# An antibody Fv against a Nitrospira radical SAM protein

The starting design was an antibody Fv modelled on a sequence from a Radical SAM core domain-containing protein of Nitrospira sp. KM1.

Target sequence: MNYDLMKDLVGMGANLTMNTTVNYDQLMDLLAIAKVSGSHITIGFAVSYDHLRELATIGGNQITFVL

Starting design: VH: QVQLVQSGAEVKKPGSSVKVSCKASGGSSTDLIIGWVRQAPGQGLEWVGSVFLFYNKANYARKFQGRVTITADKSSNIAYMELTSLRFEDTAVYYCAREVYRYSSSSGSGLSFVLDVWGQGTTVTVSS VL: QSALTQPPSASGSPGQSVTISCTGTYNDIGDRKYVSWYQQHAGKVPKLMIFENNKRASGVPDRFSGSKSGNTASLTVSGLQAEDEADYYCSSFNWFSNPTVFGGGTKLTVL

A model of the two together, with the target as the first chain:
């Protein structure tokens, strides 16, 4: 999935279930866009423990992890 | 370089509605977010909400949900804030400002929204 | 309602340093949170001074500095000048309340 397409979909208010990785900076961009658009982001790939804690702190109730 | 120009002052009666406009110029970006901040006389700053100009998707402060509608027209680069059921405590200067998200991958990684470019403000007076 | 607490006033004489505090919860100012500071002169629009806790916005003199420790952010104005007399607001991002939250503001008086 093209990252630019992901940004566009989140900006439009679509919820994403992400089964493939993006780099961490890209994920931060998606969360920032989602906060304004109201989109929910589901992380379907593995991330480090430190990244999980940070994503949970930033994303709050707009993020879901598949563990 | 982005500049924000707002509509003129408004005088409204309690129970009515006001719609303030904010025209963005000096750039066109799919990432442009317009935030709205109000300031009652002698009071502090209060964030009202924000909108993606391109996507017309808005987010609101909980205090204003149900009374505020923030919209955008990407063809004209104008954002709007409409506040309904006006009370006389809604008397304030209403600012639009460009919201920019900031993050850092260094120690202390995080995400924030900052308001780096401000409109001139629109005075809304609610009086009987 | 502000989740960020600032003193309502602060003062100092020309040439001195003044520090304005901004206290919140862990979710407001704690680990991985960034604080911004805005200056507003009477009758003027607010101006971004500090972002990302300690970074100065373009054109801001280096006598303005920001820091953060625990759940408290601080704005320090050194070499205080008459034109520094203004209201100062801290701001943070909190997913659990609002994307942008302002402190109540601090009126800085130059004596």
């Amino acid at each position: 999935m093209n990252y630019d397409l992901m940004k566009d979909l989140v900006g439009m208010g679509a919820n994403l279930t992400m089964n493939t990785t993006v780099n961490y900076d890209q994920l931060m961009d998606l969360l920032a866009i989602a906060k304004v658009s109201g989109s929910h982001i589901t992380i379907g790939f593995a991330v480090s423990y430190d990244h999980l804690r940070e994503l949970a702190t930033i994303g709050g109730n707009q993020i879901t992890f598949v563990l | 370089q982005v500049q924000l120009v707002q509509s003129g002052a408004e005088v409204k009666k309690p129970g009515s509605s006001v719609k303030v406009s904010c025209k963005a110029s000096g750039g066109s970006s799919t990432d442009l977010i317009i935030g709205w901040v109000r300031q009652a006389p002698g009071q502090g700053l209060e964030w009202v909400g924000s909108v993606f100009l391109f996507y017309n998707k808005a987010n609101y402060a909980r205090k204003f949900q149900g009374r505020v509608t923030i919209t955008a027209d990407k063809s004209s680069n104008i954002a709007y804030m409409e506040l309904t059921s006006l009370r006389f405590e809604d008397t304030a200067v209403y600012y639009c400002a460009r919201e920019v998200y900031r993050y850092s991958s260094s120690s202390g990684s995080g995400l924030s929204f900052v308001l780096d470019v401000w409109g001139q403000g629109t005075t809304v007076t609610v009086s009987s | 309602q502000s989740a960020l607490t600032q003193p309502p006033s602060a003062s100092g004489s020309p040439g001195q340093s003044v520090t304005i505090s901004c206290t919140g919860t862990y979710n407001d100012i704690g680990d991985r949170k960034y604080v911004s500071w805005y200056q507003q002169h009477a009758g003027k629009v607010p101006k971004l001074m500090i972002f990302e806790n300690n970074k100065r916005a373009s054109g801001v003199p280096d006598r303005f500095s920001g820091s953060k420790s625990g759940n408290t952010a601080s704005l320090t104005v050194s070499g205080l000048q008459a034109e520094d007399e203004a209201d100062y607001y801290c701001s943070s991002f909190n997913w659990f309340s609002n994307p942008t939250v302002f402190g109540g503001g601090t009126k800085l008086t130059v004596l």

All structures and binding effects came from computational prediction, and none was measured. Numbering runs sequentially along each chain rather than by an antibody scheme. Binder residues are marked VH or VL, and unmarked residues belong to the target.

The Fv straddled a central target helix spanning Asp25 to Ser37. CDR-H3 lay along Asp25, Asp29 and Ala32, while CDR-H2 covered Ile33, Val36 and Ser37 and reached a neighbouring helix at Asp8, Gly11 and Met12. On the other flank, VL met the helix carrying Glu54, Thr57 and Ile58, and the loop beyond it. Each trial was compared with the parent sequence, meaning the best design up to that point.

## The two flanks and the groove beside Ile58

The first trial looked at VL Trp95→Asp, and the predicted call was no real change in binding. In CDR-L3, the tryptophan had rested against Leu31, Lys35, Ile58, Gly59 and Gln62, with hydrogen bonds to Lys35 and the Ile58 backbone. Aspartate only grazed Lys35 and Gly60. VL Phe93 picked up Ile58, but the contacts did not explain why so much could be lost at so little cost. The substitution was not kept.

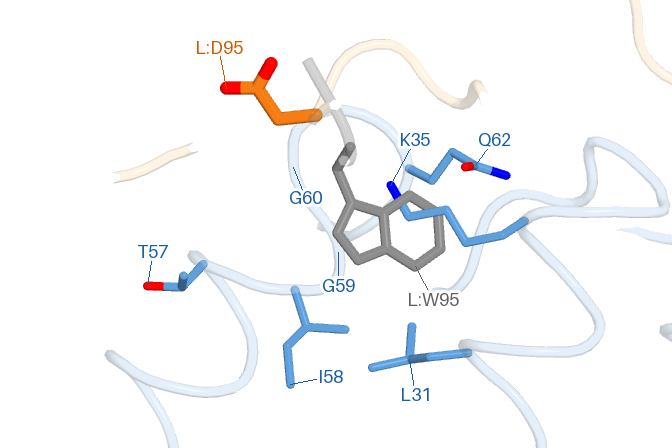
VL Trp95→Asp near target Leu31, Lys35, Ile58 and Gln62, with the old side chain in gray, the new one in orange and target residues in blue. The close-ups each come from a single predicted structure, whose polar contacts are dashed; the text counts only contacts that most of the models share.

With VH Tyr55→His, the predicted hold on the target was looser. This CDR-H2 tyrosine had hydrogen-bonded to Asp8 and lain across Asp8, Gly11 and Met12. The histidine variant could not be placed with confidence, so its contacts were unknown. A smaller, more polar ring may have been unable to both cover that surface and reach Asp8.

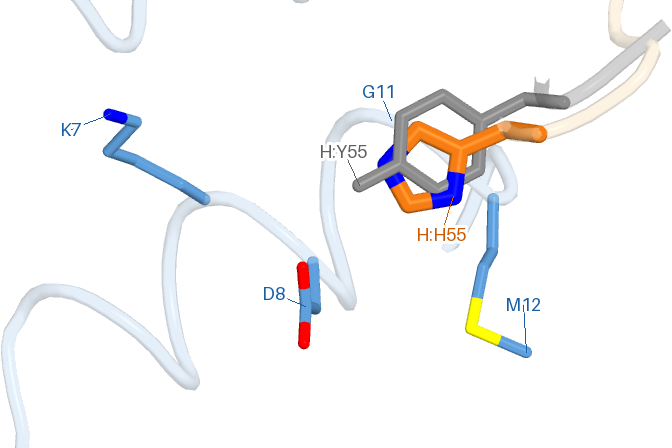
VH Tyr55→His beside target Asp8, Gly11 and Met12.

Were the binder to take on VH Leu111→Thr, the expected result would be a loss of binding. The leucine, in CDR-H3, had bridged Ala32 and Ile58, a nonpolar groove between helices. No reliable pose emerged with threonine, which was probably too short and polar to fill it.

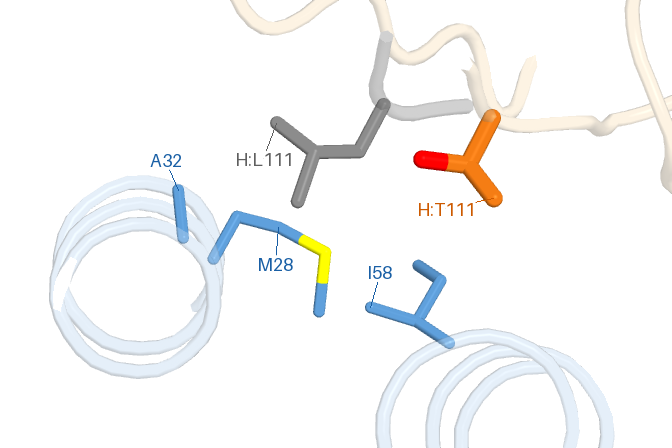
VH Leu111→Thr with target Met28, Ala32 and Ile58.

Under VL Arg32→Tyr, predicted binding was better. The CDR-L1 arginine had formed a salt bridge with Glu54. Tyrosine gave that up but lay against Glu54, Thr57 and Ile58, while VH Ser109 gained a hydrogen bond to Glu54 and VL Phe93 reached Ile58. In this setting, a ring spread over the helix face seemed worth more than the charge pair. The variant became the parent sequence.

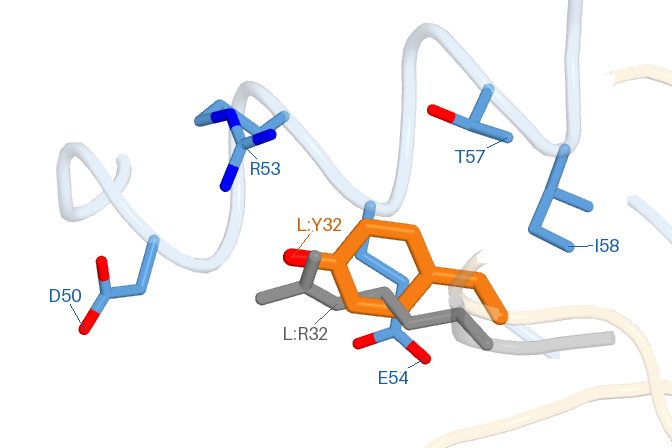
VL Arg32→Tyr with target Arg53, Glu54, Thr57 and Ile58.

The next trial looked at VH Tyr55→Val, and the predicted call was greatly reduced binding. No trustworthy pose was found. Valine has neither a hydroxyl for Asp8 nor a flat ring to lay over Gly11 and Met12, and either loss could have contributed.

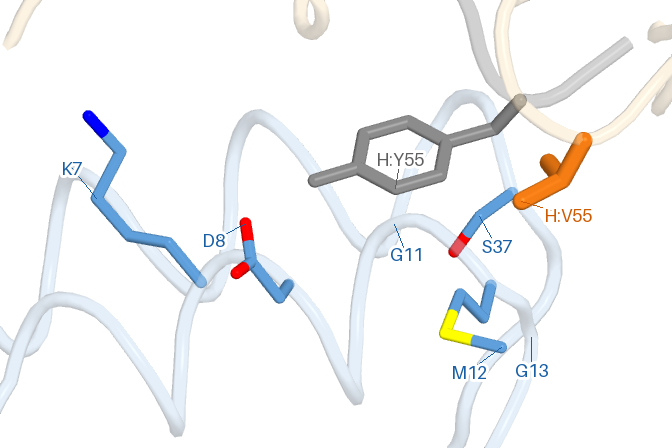
VH Tyr55→Val near target Asp8, Gly11, Met12 and Ser37.

## CDR-H2 and CDR-H3

With VH Phe52→Leu/VH Val100→Ala, the modelled hold was tighter. Leucine kept the phenylalanine's CDR-H2 contacts with Ile33, Val36 and Ser37, and VH position 100 made no steady target contact before or after. Elsewhere, VH Glu99 gained a salt bridge to Lys35, and VL Tyr32 left Ile58. Smaller side chains may have let the loops settle differently, but neither substitution could be credited alone. Both entered the parent sequence.

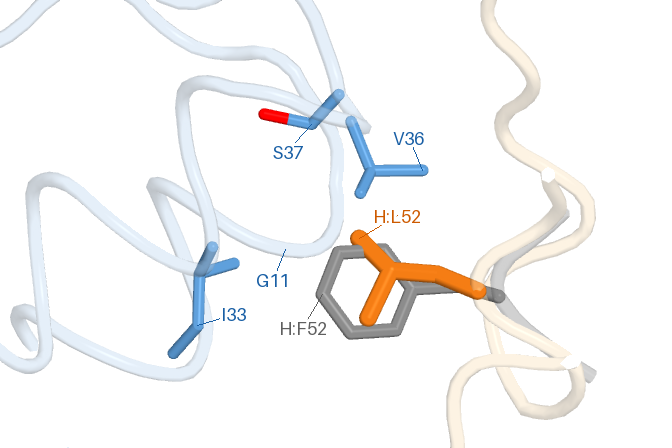
VH Phe52→Leu with target Ile33, Val36 and Ser37.

Were the binder to carry VH Tyr101→Trp/VH Ser107→Asp, no appreciable change in binding would be expected. Tryptophan sat on Asp29 and Ala32 as tyrosine had and added a hydrogen bond to Asp29, while VL Trp95 lost its bond to the Ile58 backbone. VH position 107 stayed clear of the target. The larger ring appeared to fit without net benefit, and the pair was not kept.

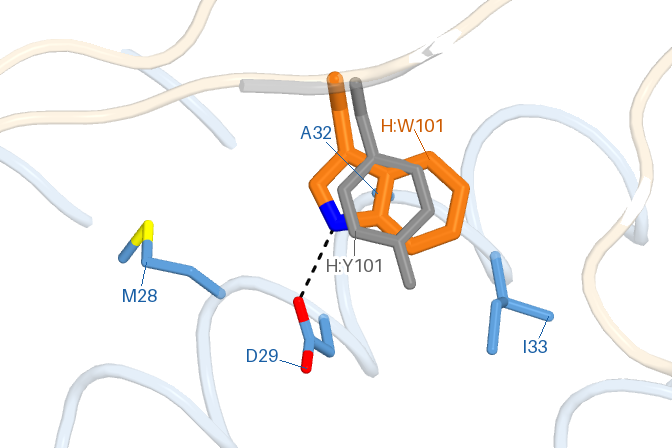
VH Tyr101→Trp with target Met28, Asp29, Ala32 and Ile33.

Under VH Ser50→Tyr, computed binding was worse. The CDR-H2 serine had only brushed Val36, and tyrosine packed against it. VL Phe93 and VL Trp95 gained contacts with Lys35, but VH Asn59 lost Val36, VH Lys57 lost Met12, and the salt bridge from VH Glu99 to Lys35 broke. The ring probably crowded neighbours that had already fitted well.

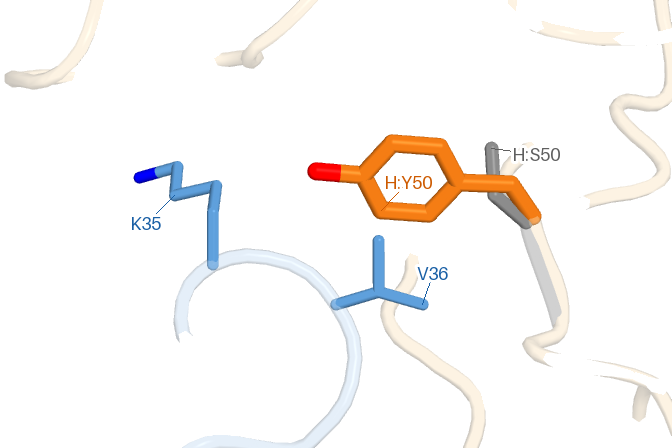
VH Ser50→Tyr beside target Lys35 and Val36.

A further trial looked at VH Ser109→Gly, and the predicted call was essentially unchanged binding. In this parent sequence the CDR-H3 serine only skimmed Glu54, as did the glycine. Its earlier hydrogen bond had not persisted, so there was apparently little to lose. Serine stayed.

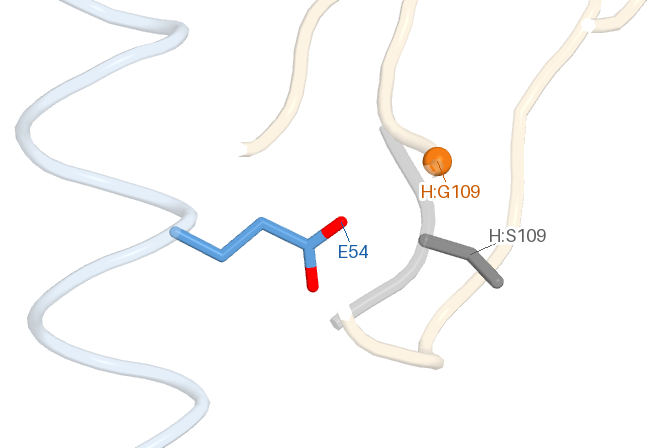
VH Ser109→Gly near target Glu54.

With VH Tyr55→Leu, the predicted hold was far looser, and the complex could not be modelled with confidence. Leucine might have suited Met12, but it could not reproduce the tyrosine's hydrogen bond to Asp8 or its flat face. Together with histidine and valine, this suggested that neither a small polar ring nor aliphatic bulk was enough here.

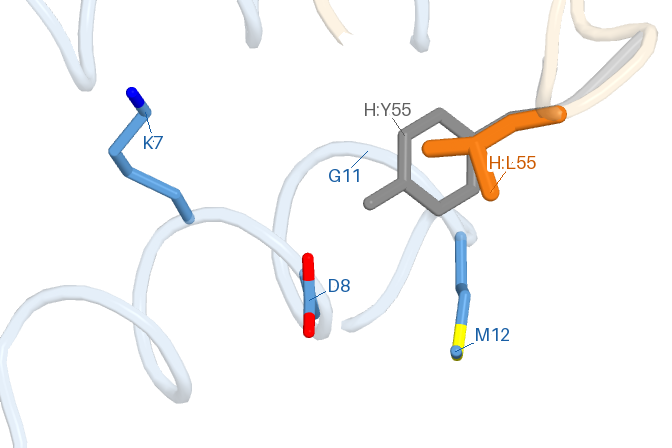
VH Tyr55→Leu with target Lys7, Asp8, Gly11 and Met12.

Were the binder to take on VH Leu111→Phe/VL Tyr32→Arg, predicted binding would stay about the same. Phenylalanine preserved the leucine's packing on Ala32 and Ile58. The tyrosine had by now been lying on Arg53, Glu54 and Thr57. Arginine restored the Glu54 salt bridge but brought its positive charge close to Arg53, and VH Glu99 lost its pairing with Lys35. The substitutions may have offset each other, or tyrosine's advantage may have depended on context. Neither was kept.

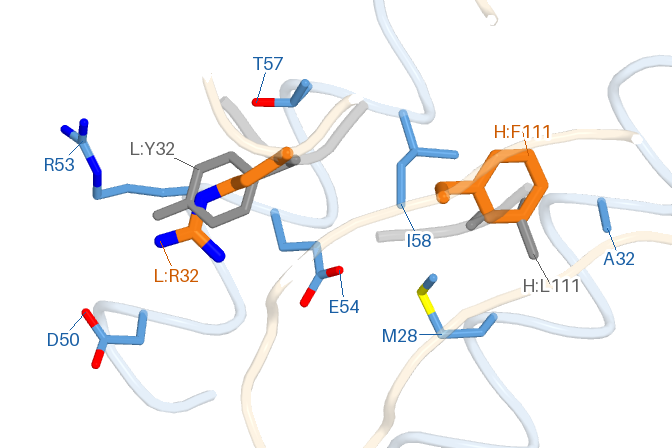
VH Leu111→Phe/VL Tyr32→Arg with target Ala32, Arg53, Glu54, Thr57 and Ile58.

Under VH Ala58→Val/VH Tyr103→Trp, modelled binding was worse. In CDR-H2, valine was as marginal to Val36 as alanine had been. In CDR-H3, tryptophan kept the packing on Asp25 and Met28 and hydrogen-bonded to Asp25, whose backbone the tyrosine had bonded. The salt bridge from VH Glu99 to Lys35 disappeared, but it had also done so in the previous trial without a net cost. The contacts gave no clear cause, and neither substitution could be singled out.

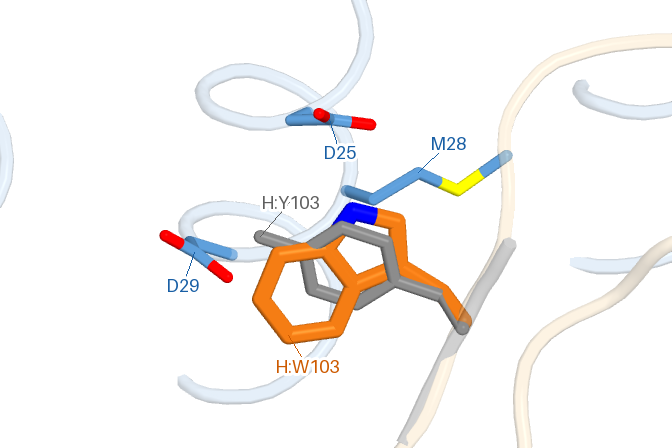
VH Tyr103→Trp with target Asp25, Met28 and Asp29.

## CDR-H1 and the rim of the interface

The next trial looked at VH Leu32→Glu, and the predicted call was enhanced binding. Neither side chain made steady contact with the target from this CDR-H1 position. Elsewhere, VH Arg102 gained a salt bridge with Asp25, and VL Trp95 lost its hydrogen bond to the Ile58 backbone. The effect was presumably indirect, perhaps through the arrangement of CDR-H3. The glutamate joined the parent sequence.

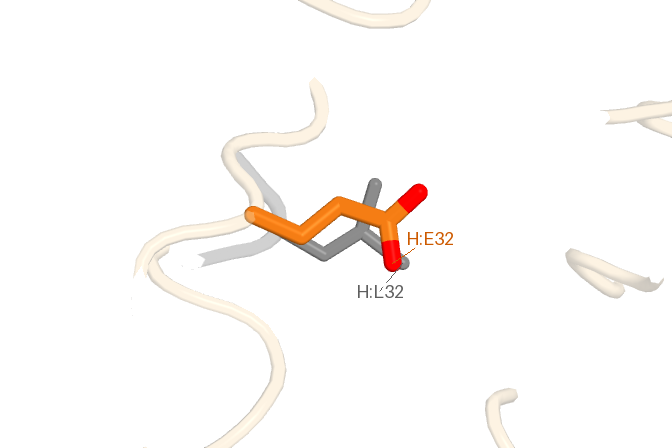
VH Leu32→Glu, with no target residue near enough to be drawn.

With VH Thr30→Lys/VH Gly108→Ser, the predicted hold was neither tighter nor looser. In CDR-H1, lysine formed a salt bridge with Asp8 where threonine had made no steady contact. In CDR-H3, serine grazed Asp25 just as glycine had. VL Trp95 slipped off Gly60, and the pair was not carried forward.

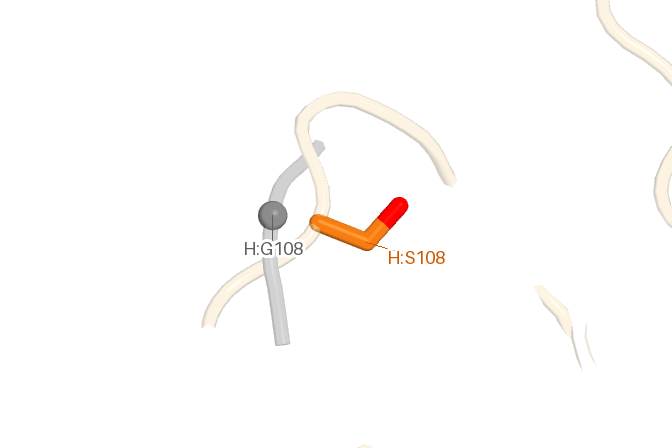
VH Gly108→Ser, with no target residue within drawing range.

Were the binder to take on VH Thr30→Lys alone, the expected result would again be no real change in binding. The Asp8 salt bridge reappeared, VH Leu111 gained Leu31, and VL Trp95 again lost Gly60. A charge pair at the rim may barely repay the cost of shedding water and ordering a flexible lysine. The parent sequence stood.

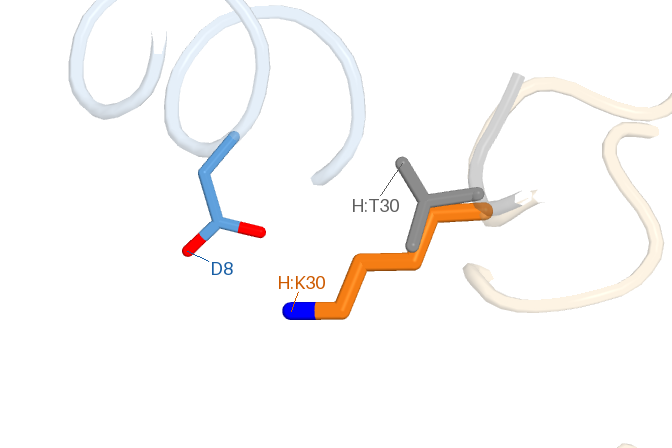
VH Thr30→Lys beside target Asp8.

## Along the central helix

Under VH Phe113→Tyr, predicted binding was worse. The CDR-H3 ring still packed on Ala32 and Lys35, and the new hydroxyl bonded to the Ala32 backbone. VH Tyr103 gained packing on Asp25 and Met28, but VH Arg102 lost its salt bridges to Asp25 and Asp29, and VL Tyr32 left Arg53. The hydroxyl may have been awkward to bury against a helix whose backbone was already hydrogen-bonded.

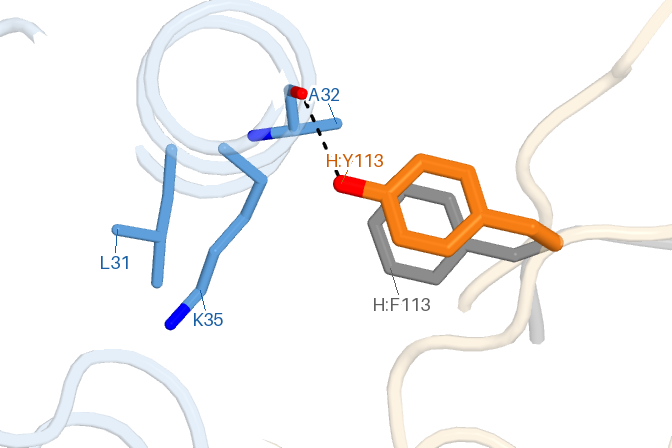
VH Phe113→Tyr with target Leu31, Ala32 and Lys35.

Another trial looked at VH Lys57→Glu, and the predicted call was reduced binding. The CDR-H2 lysine had touched Ser37, and glutamate touched both Ser37 and Met12. VH Tyr103 gained contact with Asp25, while the VH Arg102 salt bridges were lost, as was the contact of VL Trp95 with Gly60. A negative charge may have been unwelcome near the end of the central helix, where backbone carbonyls point outward, though the contacts did not establish this.

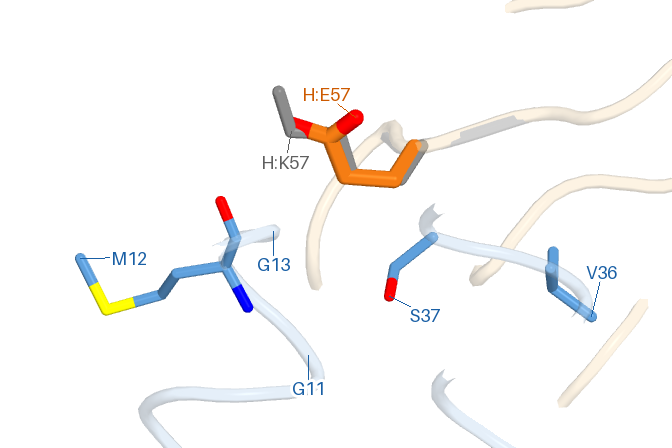
VH Lys57→Glu with target Met12, Val36 and Ser37.

With VH Leu111→Phe alone, the computed hold was about the same. Phenylalanine kept Ala32 and Ile58 but lost the leucine's contact with Met28, which VH Tyr103 took up along with Asp25. Set against threonine, this suggested that the groove accepted either large nonpolar side chain. The VH Arg102 salt bridges vanished here too, so their loss alone was unlikely to explain the preceding two results. Leucine stayed.

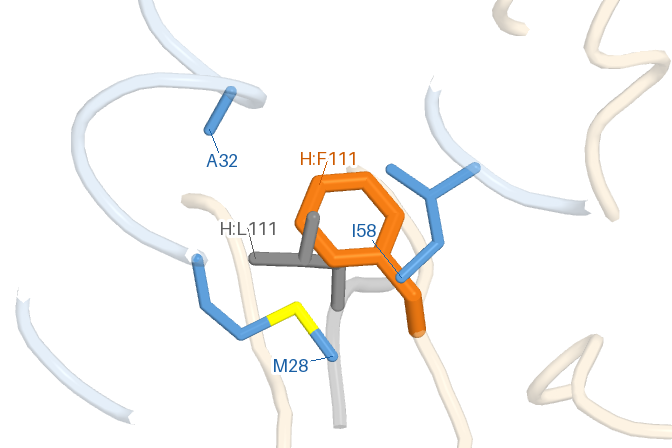
VH Leu111→Phe with target Met28, Ala32 and Ile58.

## The whole interface

The best design carried VH Leu32→Glu/VH Phe52→Leu/VH Val100→Ala/VL Arg32→Tyr. It was predicted to bind far better than the starting design, and its interface was modelled with confidence.

Final design: VH: QVQLVQSGAEVKKPGSSVKVSCKASGGSSTDEIIGWVRQAPGQGLEWVGSVLLFYNKANYARKFQGRVTITADKSSNIAYMELTSLRFEDTAVYYCAREAYRYSSSSGSGLSFVLDVWGQGTTVTVSS VL: QSALTQPPSASGSPGQSVTISCTGTYNDIGDYKYVSWYQQHAGKVPKLMIFENNKRASGVPDRFSGSKSGNTASLTVSGLQAEDEADYYCSSFNWFSNPTVFGGGTKLTVL

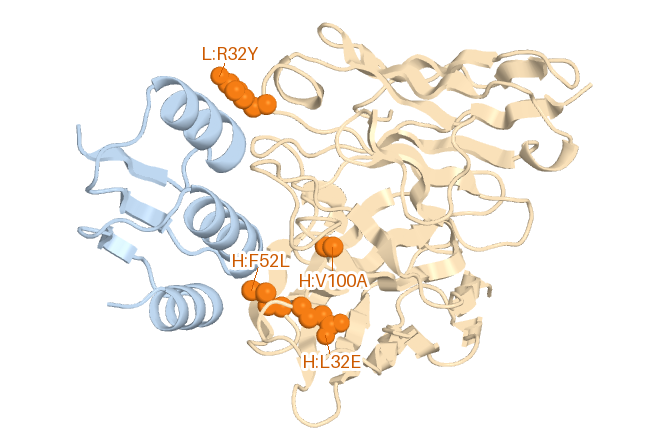
The whole final complex, with the target in pale blue, the binder in pale orange and side chains that differ from the start as orange spheres.

The predictions favored tyrosine at VH 55, lying over Gly11 and Met12 and bonding to Asp8, and a large nonpolar residue at VH 111 between Ala32 and Ile58. Along the central helix, they favored phenylalanine at VH 113, a small residue at VH 50, and lysine over glutamate at VH 57. Leucine at VH 52, on Ile33 and Val36, was favored together with alanine at VH 100. Tyrosine at VL 32 suited the face from Arg53 to Thr57, although its advantage may have depended on context. Glutamate at VH 32 helped without steady target contact, whereas the heavily engaged VL Trp95 proved replaceable in the starting design.

The substitutions to avoid, on these predictions, were histidine or aliphatic residues at VH 55, a short polar residue at VH 111, a bulky ring at VH 50, an added hydroxyl at VH 113, glutamate at VH 57, and valine at VH 58 combined with tryptophan at VH 103. An extra hydrogen bond or salt bridge did not reliably improve predicted binding, and the models favored designs that preserved the aromatic and nonpolar fit of VH across the target's helices.